Biochemist: The starting design is a 94-residue minibinder against a bacterial SCP domain-containing protein.

The target: MLDLTNAARAQGRTCGATAYAAAPALTLNTQLGQAAQGHAADMAAQNYFSHTSKDGRTAGQRIAAAGYAYRTWGENIIAGQPTAQAAVDGWLKSEGHCKNIMNPNFRELGVGYAYKSGTEFGHYWVQNLGTR

The binder: QPEWQPVPIREFELKNLEAAAKRLARELVGDALELDFIAADIAFDSSDGGPTHIGATAFVKDPKTGITYWVDSRYRLEGDTIYLEPVRKYEDDQ

Structure prediction before any mutation:
């Protein structure tokens, strides 16, 4: 996921009607990763798909609870894609997800993935992006 | 284009917005289409005091043709009101 996200960021691209220049490479952050993995696992375990977790927390609240003192954050989620490449490719087709990936102000990345047979989508991906 | 669906900001709940986007996507492409996968995006900047954008994207397949589409829905904040931008339908060019 990190390498695929950074490969997308390394080239200029257009998100909807907005042109983005190549953005600096992201680095993994453990706190964003804890928030992302916790949410992916919860969506799979409880069979739902939302930025709002079952306990009522938003993405920002999950990120802060993991100890990440954000100035900015973004969250991309996708369900039903069986590989990290398919998840990133799906996000890049959508204007809003593409804008999150190409935003030059994000410097750090956390990734979450869970699979559960019998859920609506099976595969659940979370991409948390942030700046402190 | 469908009318914007205004929601007062004090009544805004992220899960309700995402559910509305999914429902609108299914209504626009019809119940005959299969939901293949779904994505959602959100971003926040503390200097703006709220979300900078919110969206949902449904990826659907026509089981008769095998053609995949994506239906994009975006939200725009204007004053104290959140507007749902028109849902767009695109053919997947994989």
């Amino acid at each position: 996921m990190l390498d695929l996200t950074n490969a997308a960021r390394a080239q200029g691209r257009t998100c909807g009607a907005t042109a983005y220049a190549a953005a600096p490479a992201l680095t993994l952050n453990t706190q964003l990763g804890q928030a992302a993995q916790g949410h992916a696992a919860d969506m799979a375990a409880q069979n739902y798909f939302s930025h709002t977790s079952k306990d009522g927390r938003t993405a920002g609240q999950r990120i802060a609870a993991a100890g990440y003192a954000y100035r900015t954050w973004g969250e991309n989620i996708i369900a039903g894609q069986p590989t990290a490449q398919a998840a990133v490719d799906g996000w890049l087709k959508s204007e809003g997800h593409c804008k999150n990936i190409m935003n030059p102000n994000f410097r750090e990345l956390g990734v979450g993935y869970a699979y559960k047979s019998g859920t609506e989508f099976g595969h659940y991906w979370v991409q948390n992006l942030g700046t402190r | 284009q469908p009318e914007w669906q205004p929601v007062p900001i004090r009544e805004f709940e992220l899960k309700n917005l995402e559910a509305a986007a999914k429902r609108l996507a299914r209504e626009l492409v019809g119940d005959a289409l299969e939901l293949d996968f779904i994505a959602a995006d959100i971003a926040f900047d503390s200097s703006d005091g709220g979300p900078t954008h919110i969206g949902a994207t449904a990826f659907v397949k026509d089981p008769k043709t095998g053609i995949t589409y994506w239906v994009d829905s975006r939200y725009r904040l204007e004053g104290d009101t959140i507007y749902l931008e028109p849902v767009r339908k695109y053919e997947d060019d994989q």

How does it sit?

Structural biologist: Every structure and outcome here is a computed prediction, with nothing measured experimentally. The binder's second strand runs along a target strand, pairing backbones through binder Ile38, Ala40, Ile42 and Phe44. Their side chains meet target Phe49, His51, Trp73 and neighbors. Each round mutates the reference, the best binder so far.

Biochemist: What about valine in place of Phe37, phenylalanine in place of Ile42 and proline in place of Asp72?

Structural biologist: Predicted affinity falls sharply, and no reliable complex emerges. Phenylalanine may crowd target His51 and Trp73, where binder Ile42 sits, or proline may disrupt the binder's fourth strand.

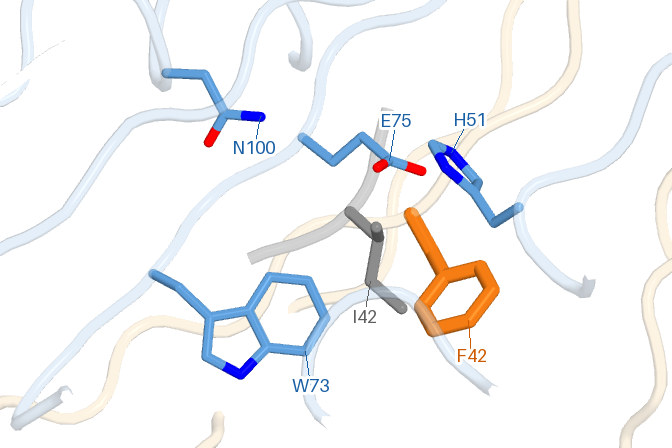
Phenylalanine (orange) in place of Ile42 (gray), overlaid on the reference pose, with target His51 and Trp73 (blue). Here and below, any dashes link polar atoms that lie close in one sampled model; the text follows the consensus of the predictions, so the two can differ.

Biochemist: Isoleucine in place of Phe37, arginine in place of Ala39 and leucine in place of Ile42?

Structural biologist: These are predicted to impair binding severely, leaving the placement uncertain. Arginine may not fit where alanine's methyl meets target Ile78 and His97, though no mutation is isolated.

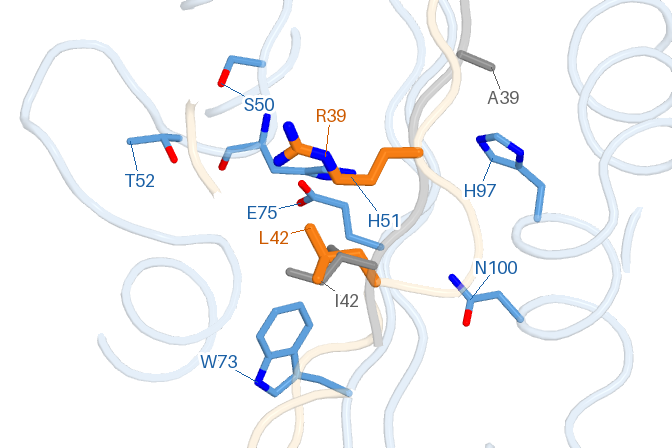
Leucine in place of Ile42 and arginine in place of Ala39, overlaid near target His51, Trp73 and His97.

Biochemist: Aspartate in place of Ala32, leucine in place of Asp36 and glutamate in place of Asp45?

Structural biologist: Predicted affinity rises, making this the reference. The longer glutamate trades packing against target Thr72 for a hydrogen bond to target Asn103, perhaps offsetting binder Ser46's lost bonds to target Arg71. The other two positions make little contact.

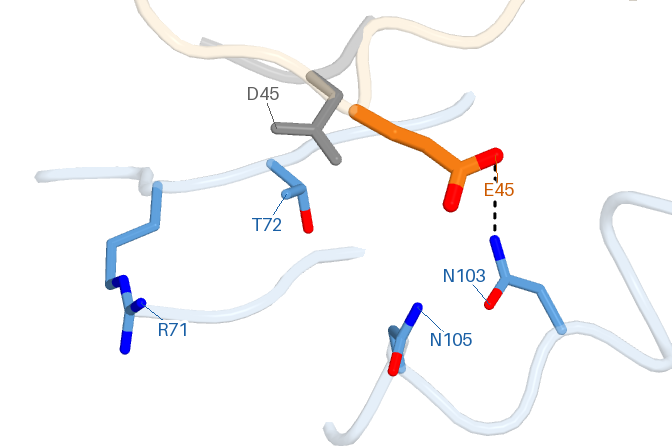
Glutamate in place of Asp45, with target Thr72 and Asn103.

Biochemist: Proline in place of Ile9 and aspartate in place of Ser47?

Structural biologist: The pair scores above the reference and is kept. Neither loop position steadily touches the target before or after, so contacts don't explain it.

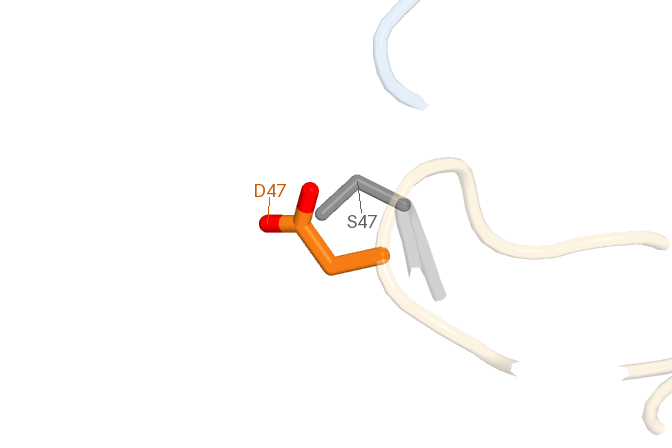
Aspartate in place of Ser47.

Biochemist: Valine in place of Leu14, lysine in place of Glu18 and phenylalanine in place of Leu35?

Structural biologist: They are predicted to be neutral, so the reference stands. Lysine gains a salt bridge to target Glu120 but loses glutamate's hydrogen bonds to target Ser50 and His51, possibly an even trade.

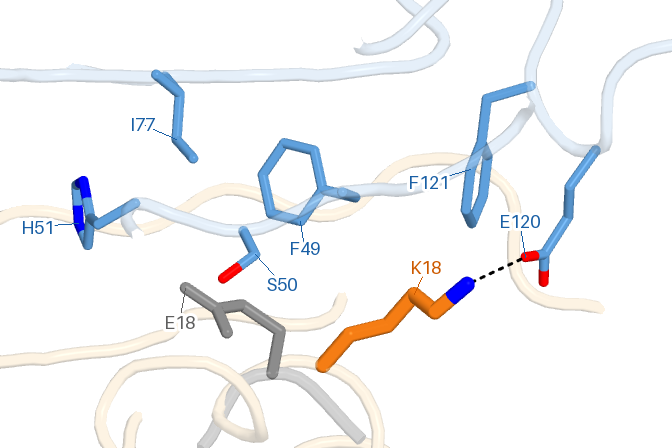
Lysine in place of Glu18, with target Ser50 and Glu120.

Biochemist: Tyrosine in place of Phe37, valine in place of Ala40 and isoleucine in place of Tyr90?

Structural biologist: This scores far below the reference, without a dependable pose. In the reference, Phe37 lies against target Ile78, Ala40 pairs with target Ile77, and Tyr90 bonds to target Lys93's backbone. Disturbing any could be responsible.

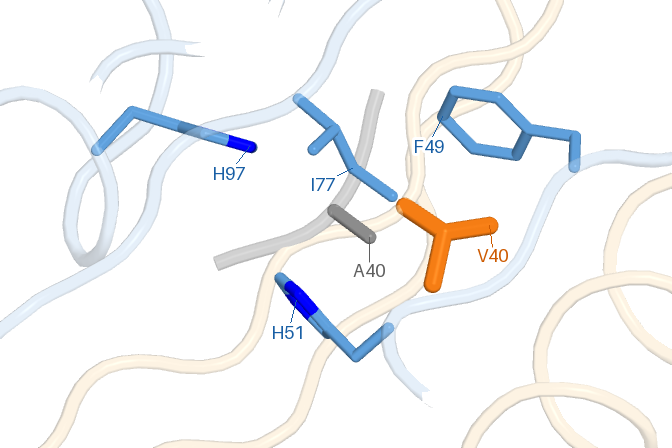
Valine in place of Ala40, overlaid near target Phe49 and Ile77.

Biochemist: Valine in place of Leu35 and phenylalanine in place of Ala40?

Structural biologist: Predicted affinity falls. The ring adds contact with target Ser50, but binder Glu18 leaves target Phe49. Valine still meets target Phe121, though the shorter side chain may cover it less well.

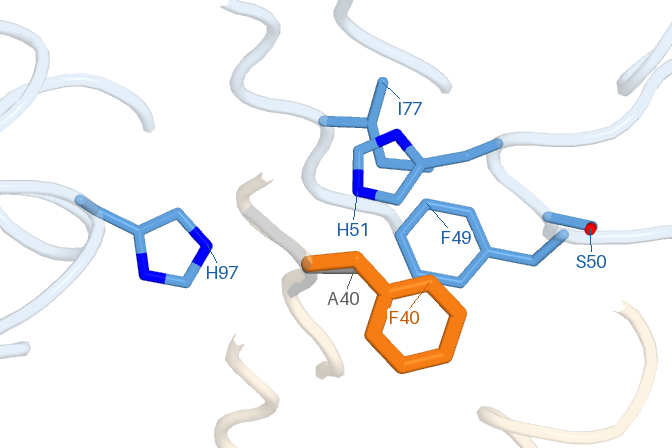
Phenylalanine in place of Ala40, with target Phe49 and Ser50.

Biochemist: Leucine in place of Lys15, tryptophan in place of Leu35 and serine in place of His53?

Structural biologist: The set is predicted to be deleterious. Serine loses histidine's hydrogen bonds to target Gly96 and Asn100, probably for lack of reach, and position 15 leaves target Thr52. Tryptophan stays against target Phe121.

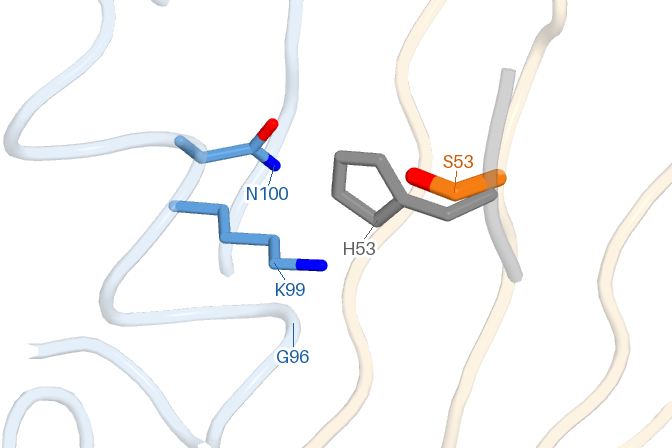
Serine in place of His53, with target Gly96 and Asn100.

Biochemist: Alanine in place of Pro86?

Structural biologist: It is predicted to improve binding and carries forward. Neither residue steadily contacts the target, but alanine restores a backbone NH, which may regularize the fifth strand. Elsewhere, binder Trp4 and Ala40 gain hydrogen bonds to target Glu95 and His51, respectively.

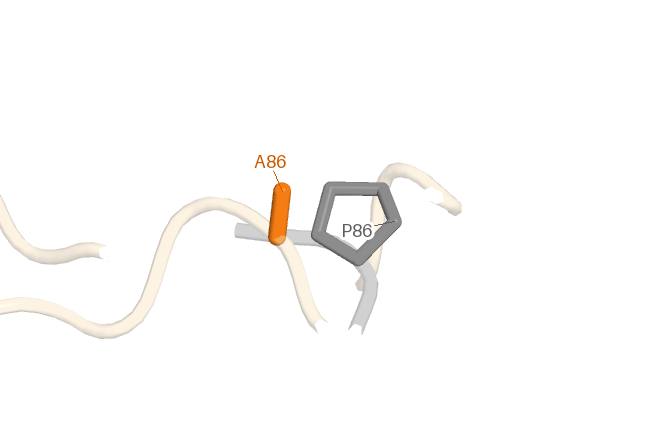
Alanine in place of Pro86.

Biochemist: Phenylalanine in place of Ala40 and leucine in place of Ser46?

Structural biologist: Predicted affinity holds level, and neither is kept. Phenylalanine reaches target Ser50 and leucine target Arg71, perhaps offset by lost backbone hydrogen bonds to target His51.

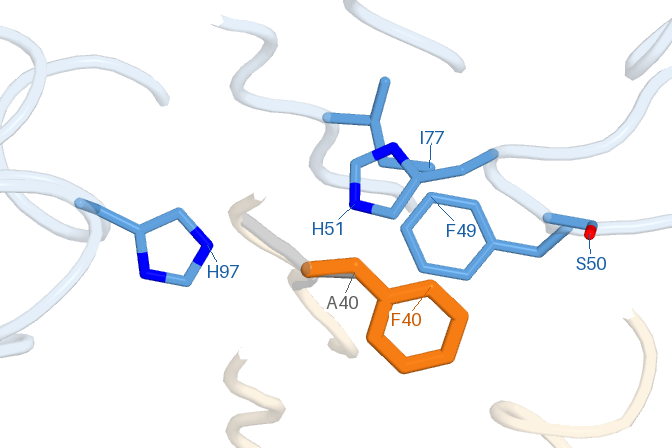
Phenylalanine in place of Ala40, with target Ser50 and His51.

Biochemist: Phenylalanine in place of Ala40 and asparagine in place of Phe44?

Structural biologist: This round is predicted to be neutral too, leaving the reference unchanged. The new ring again reaches target Ser50, while asparagine keeps the backbone bond to target Trp73 but gives up target Tyr70.

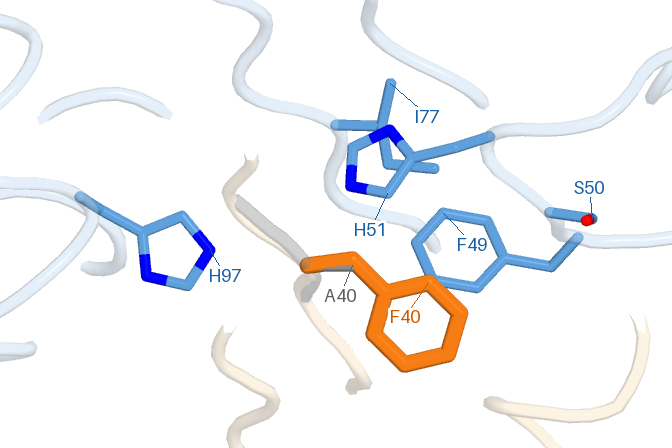
Phenylalanine in place of Ala40, with target Ser50 and Ile77.

Biochemist: Aspartate in place of Glu18, valine in place of Ala40 and methionine in place of Tyr90?

Structural biologist: Predicted affinity falls steeply. Valine retains alanine's contacts, but the shorter aspartate loses a hydrogen bond to target Phe49's backbone, and binder Arg88 loses its salt bridge to target Glu95. The cause isn't isolated.

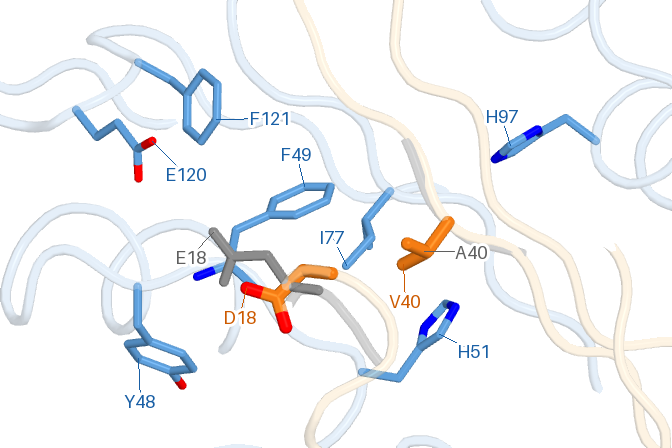
Valine in place of Ala40 and aspartate in place of Glu18, with target Phe49 and His51.

Biochemist: Phenylalanine in place of Ala40, asparagine in place of Phe44 and leucine in place of Ser46?

Structural biologist: Together they are predicted to be beneficial, giving a new reference. Phenylalanine adds target Ser50, while binder Pro51, Ile54 and Thr57 settle against target Trp73, His51 and Ser94, respectively. Both earlier pairings are neutral, so the gain seems to depend on the combination.

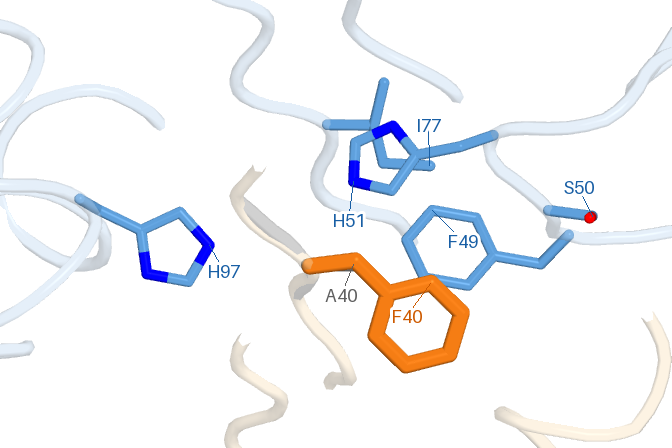
Phenylalanine in place of Ala40, with target Phe49, Ser50 and His51.

Biochemist: Lysine in place of Ala39 and asparagine in place of Ile42?

Structural biologist: They score far below the reference, with no trustworthy docking. Probably a long, charged side chain suits target Ile78 poorly, or a polar amide cannot replace isoleucine against target Trp73.

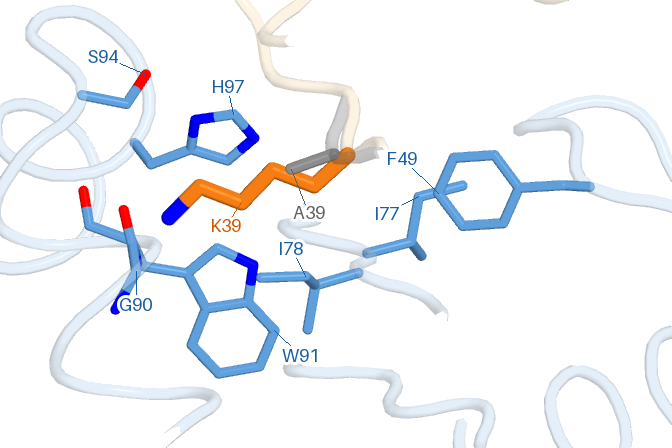
Lysine in place of Ala39, overlaid near target Ile78 and His97.

Biochemist: Aspartate in place of Ile38, leucine in place of Asn44 and alanine in place of Ile54?

Structural biologist: These are predicted to impair binding greatly, and the complex becomes uncertain. Aspartate would put charge where isoleucine meets target Phe49 and Phe121, and alanine may fall short of target His51.

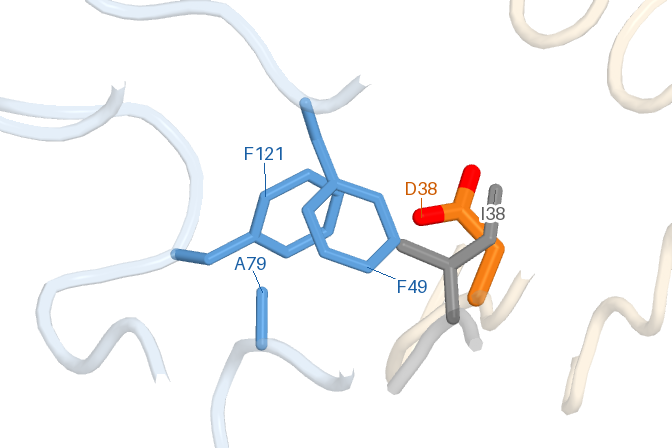
Aspartate in place of Ile38, with target Phe49 and Phe121.

Biochemist: Lysine in place of Asp41, valine in place of Asn44 and histidine in place of Arg88?

Structural biologist: Predicted affinity falls a long way. Positions 41 and 44 keep their contacts, but histidine loses arginine's salt bridge to target Glu95. That may matter, as may the charge reversal at 41.

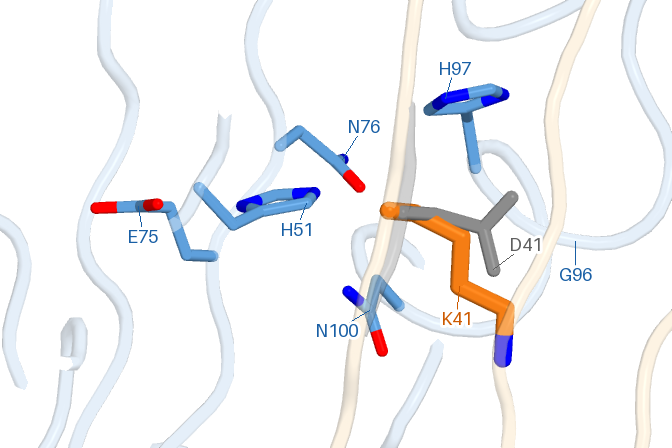
Lysine in place of Asp41, with target His51 and His97.

Biochemist: Aspartate in place of Glu18, valine in place of Ile38 and arginine in place of Ile42?

Structural biologist: The trio is predicted to be strongly deleterious. Each keeps its partners, yet binder Pro51, Ile54 and Thr57 lose their packing, suggesting that the neighboring loop and strand shift.

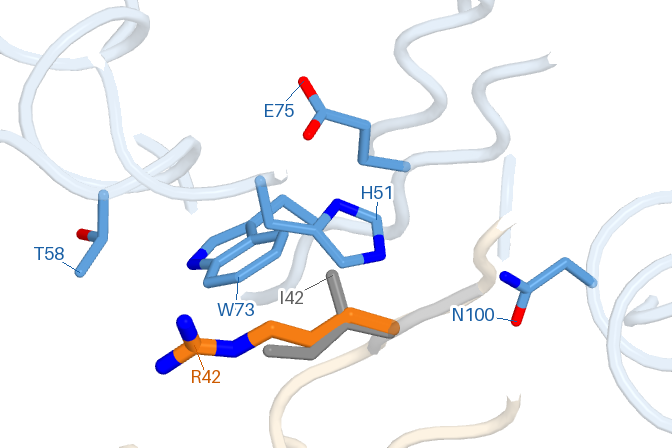
Arginine in place of Ile42, with target His51 and Trp73.

Biochemist: Isoleucine in place of Ala39 and glutamine in place of Leu46?

Structural biologist: This scores far below the reference. Isoleucine adds target Gly90 and Trp91, but binder Glu45, Pro51 and Ile54 lose contacts, so its bulk may wedge the surfaces apart. Position 46 still only grazes the target.

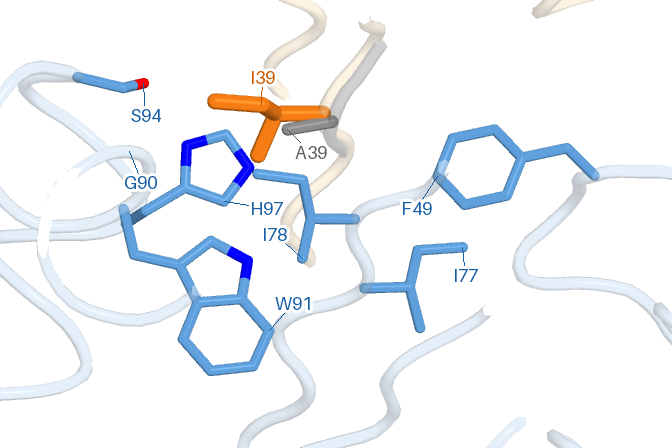
Isoleucine in place of Ala39, with target Gly90 and Trp91.

Biochemist: Which design comes out best?

Structural biologist: The one from round thirteen, with predicted affinity far above the start. It carries Pro9, Asp32, Leu36, Phe40, Asn44, Glu45, Leu46, Asp47 and Ala86.

Its sequence: QPEWQPVPPREFELKNLEAAAKRLARELVGDDLELLFIAFDIANELDDGGPTHIGATAFVKDPKTGITYWVDSRYRLEGDTIYLEAVRKYEDDQ

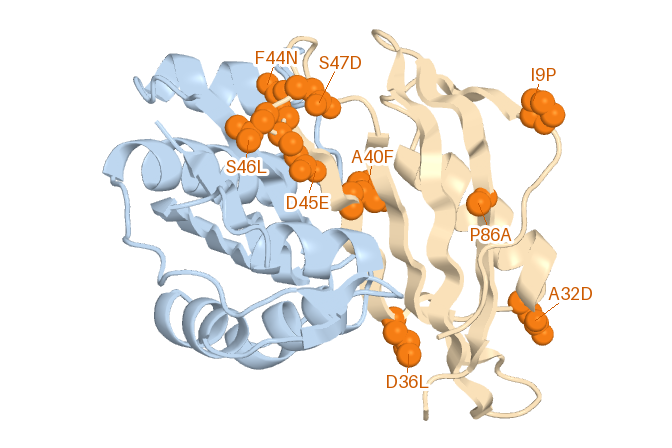
The final complex, target pale blue and binder pale orange, with side chains changed from the start as orange spheres.

Biochemist: What does this target want from a binder?

Structural biologist: The predictions favor a strand pairing with the target through binder positions 38, 40, 42 and 44. They favor nonpolar isoleucines at 38 and 42 against the target's aromatic rings, phenylalanine at 37 and a small alanine at 39. Phenylalanine at 40 helps only alongside Asn44 and Leu46. Around that core, they favor binder Glu45 reaching target Asn103, binder Arg88 pairing with target Glu95, and alanine over proline at 86. Most mutations come in groups, so the cautions are inferences: avoid bulk at 39, valine at 40, and polar or charged side chains at 38 and 42.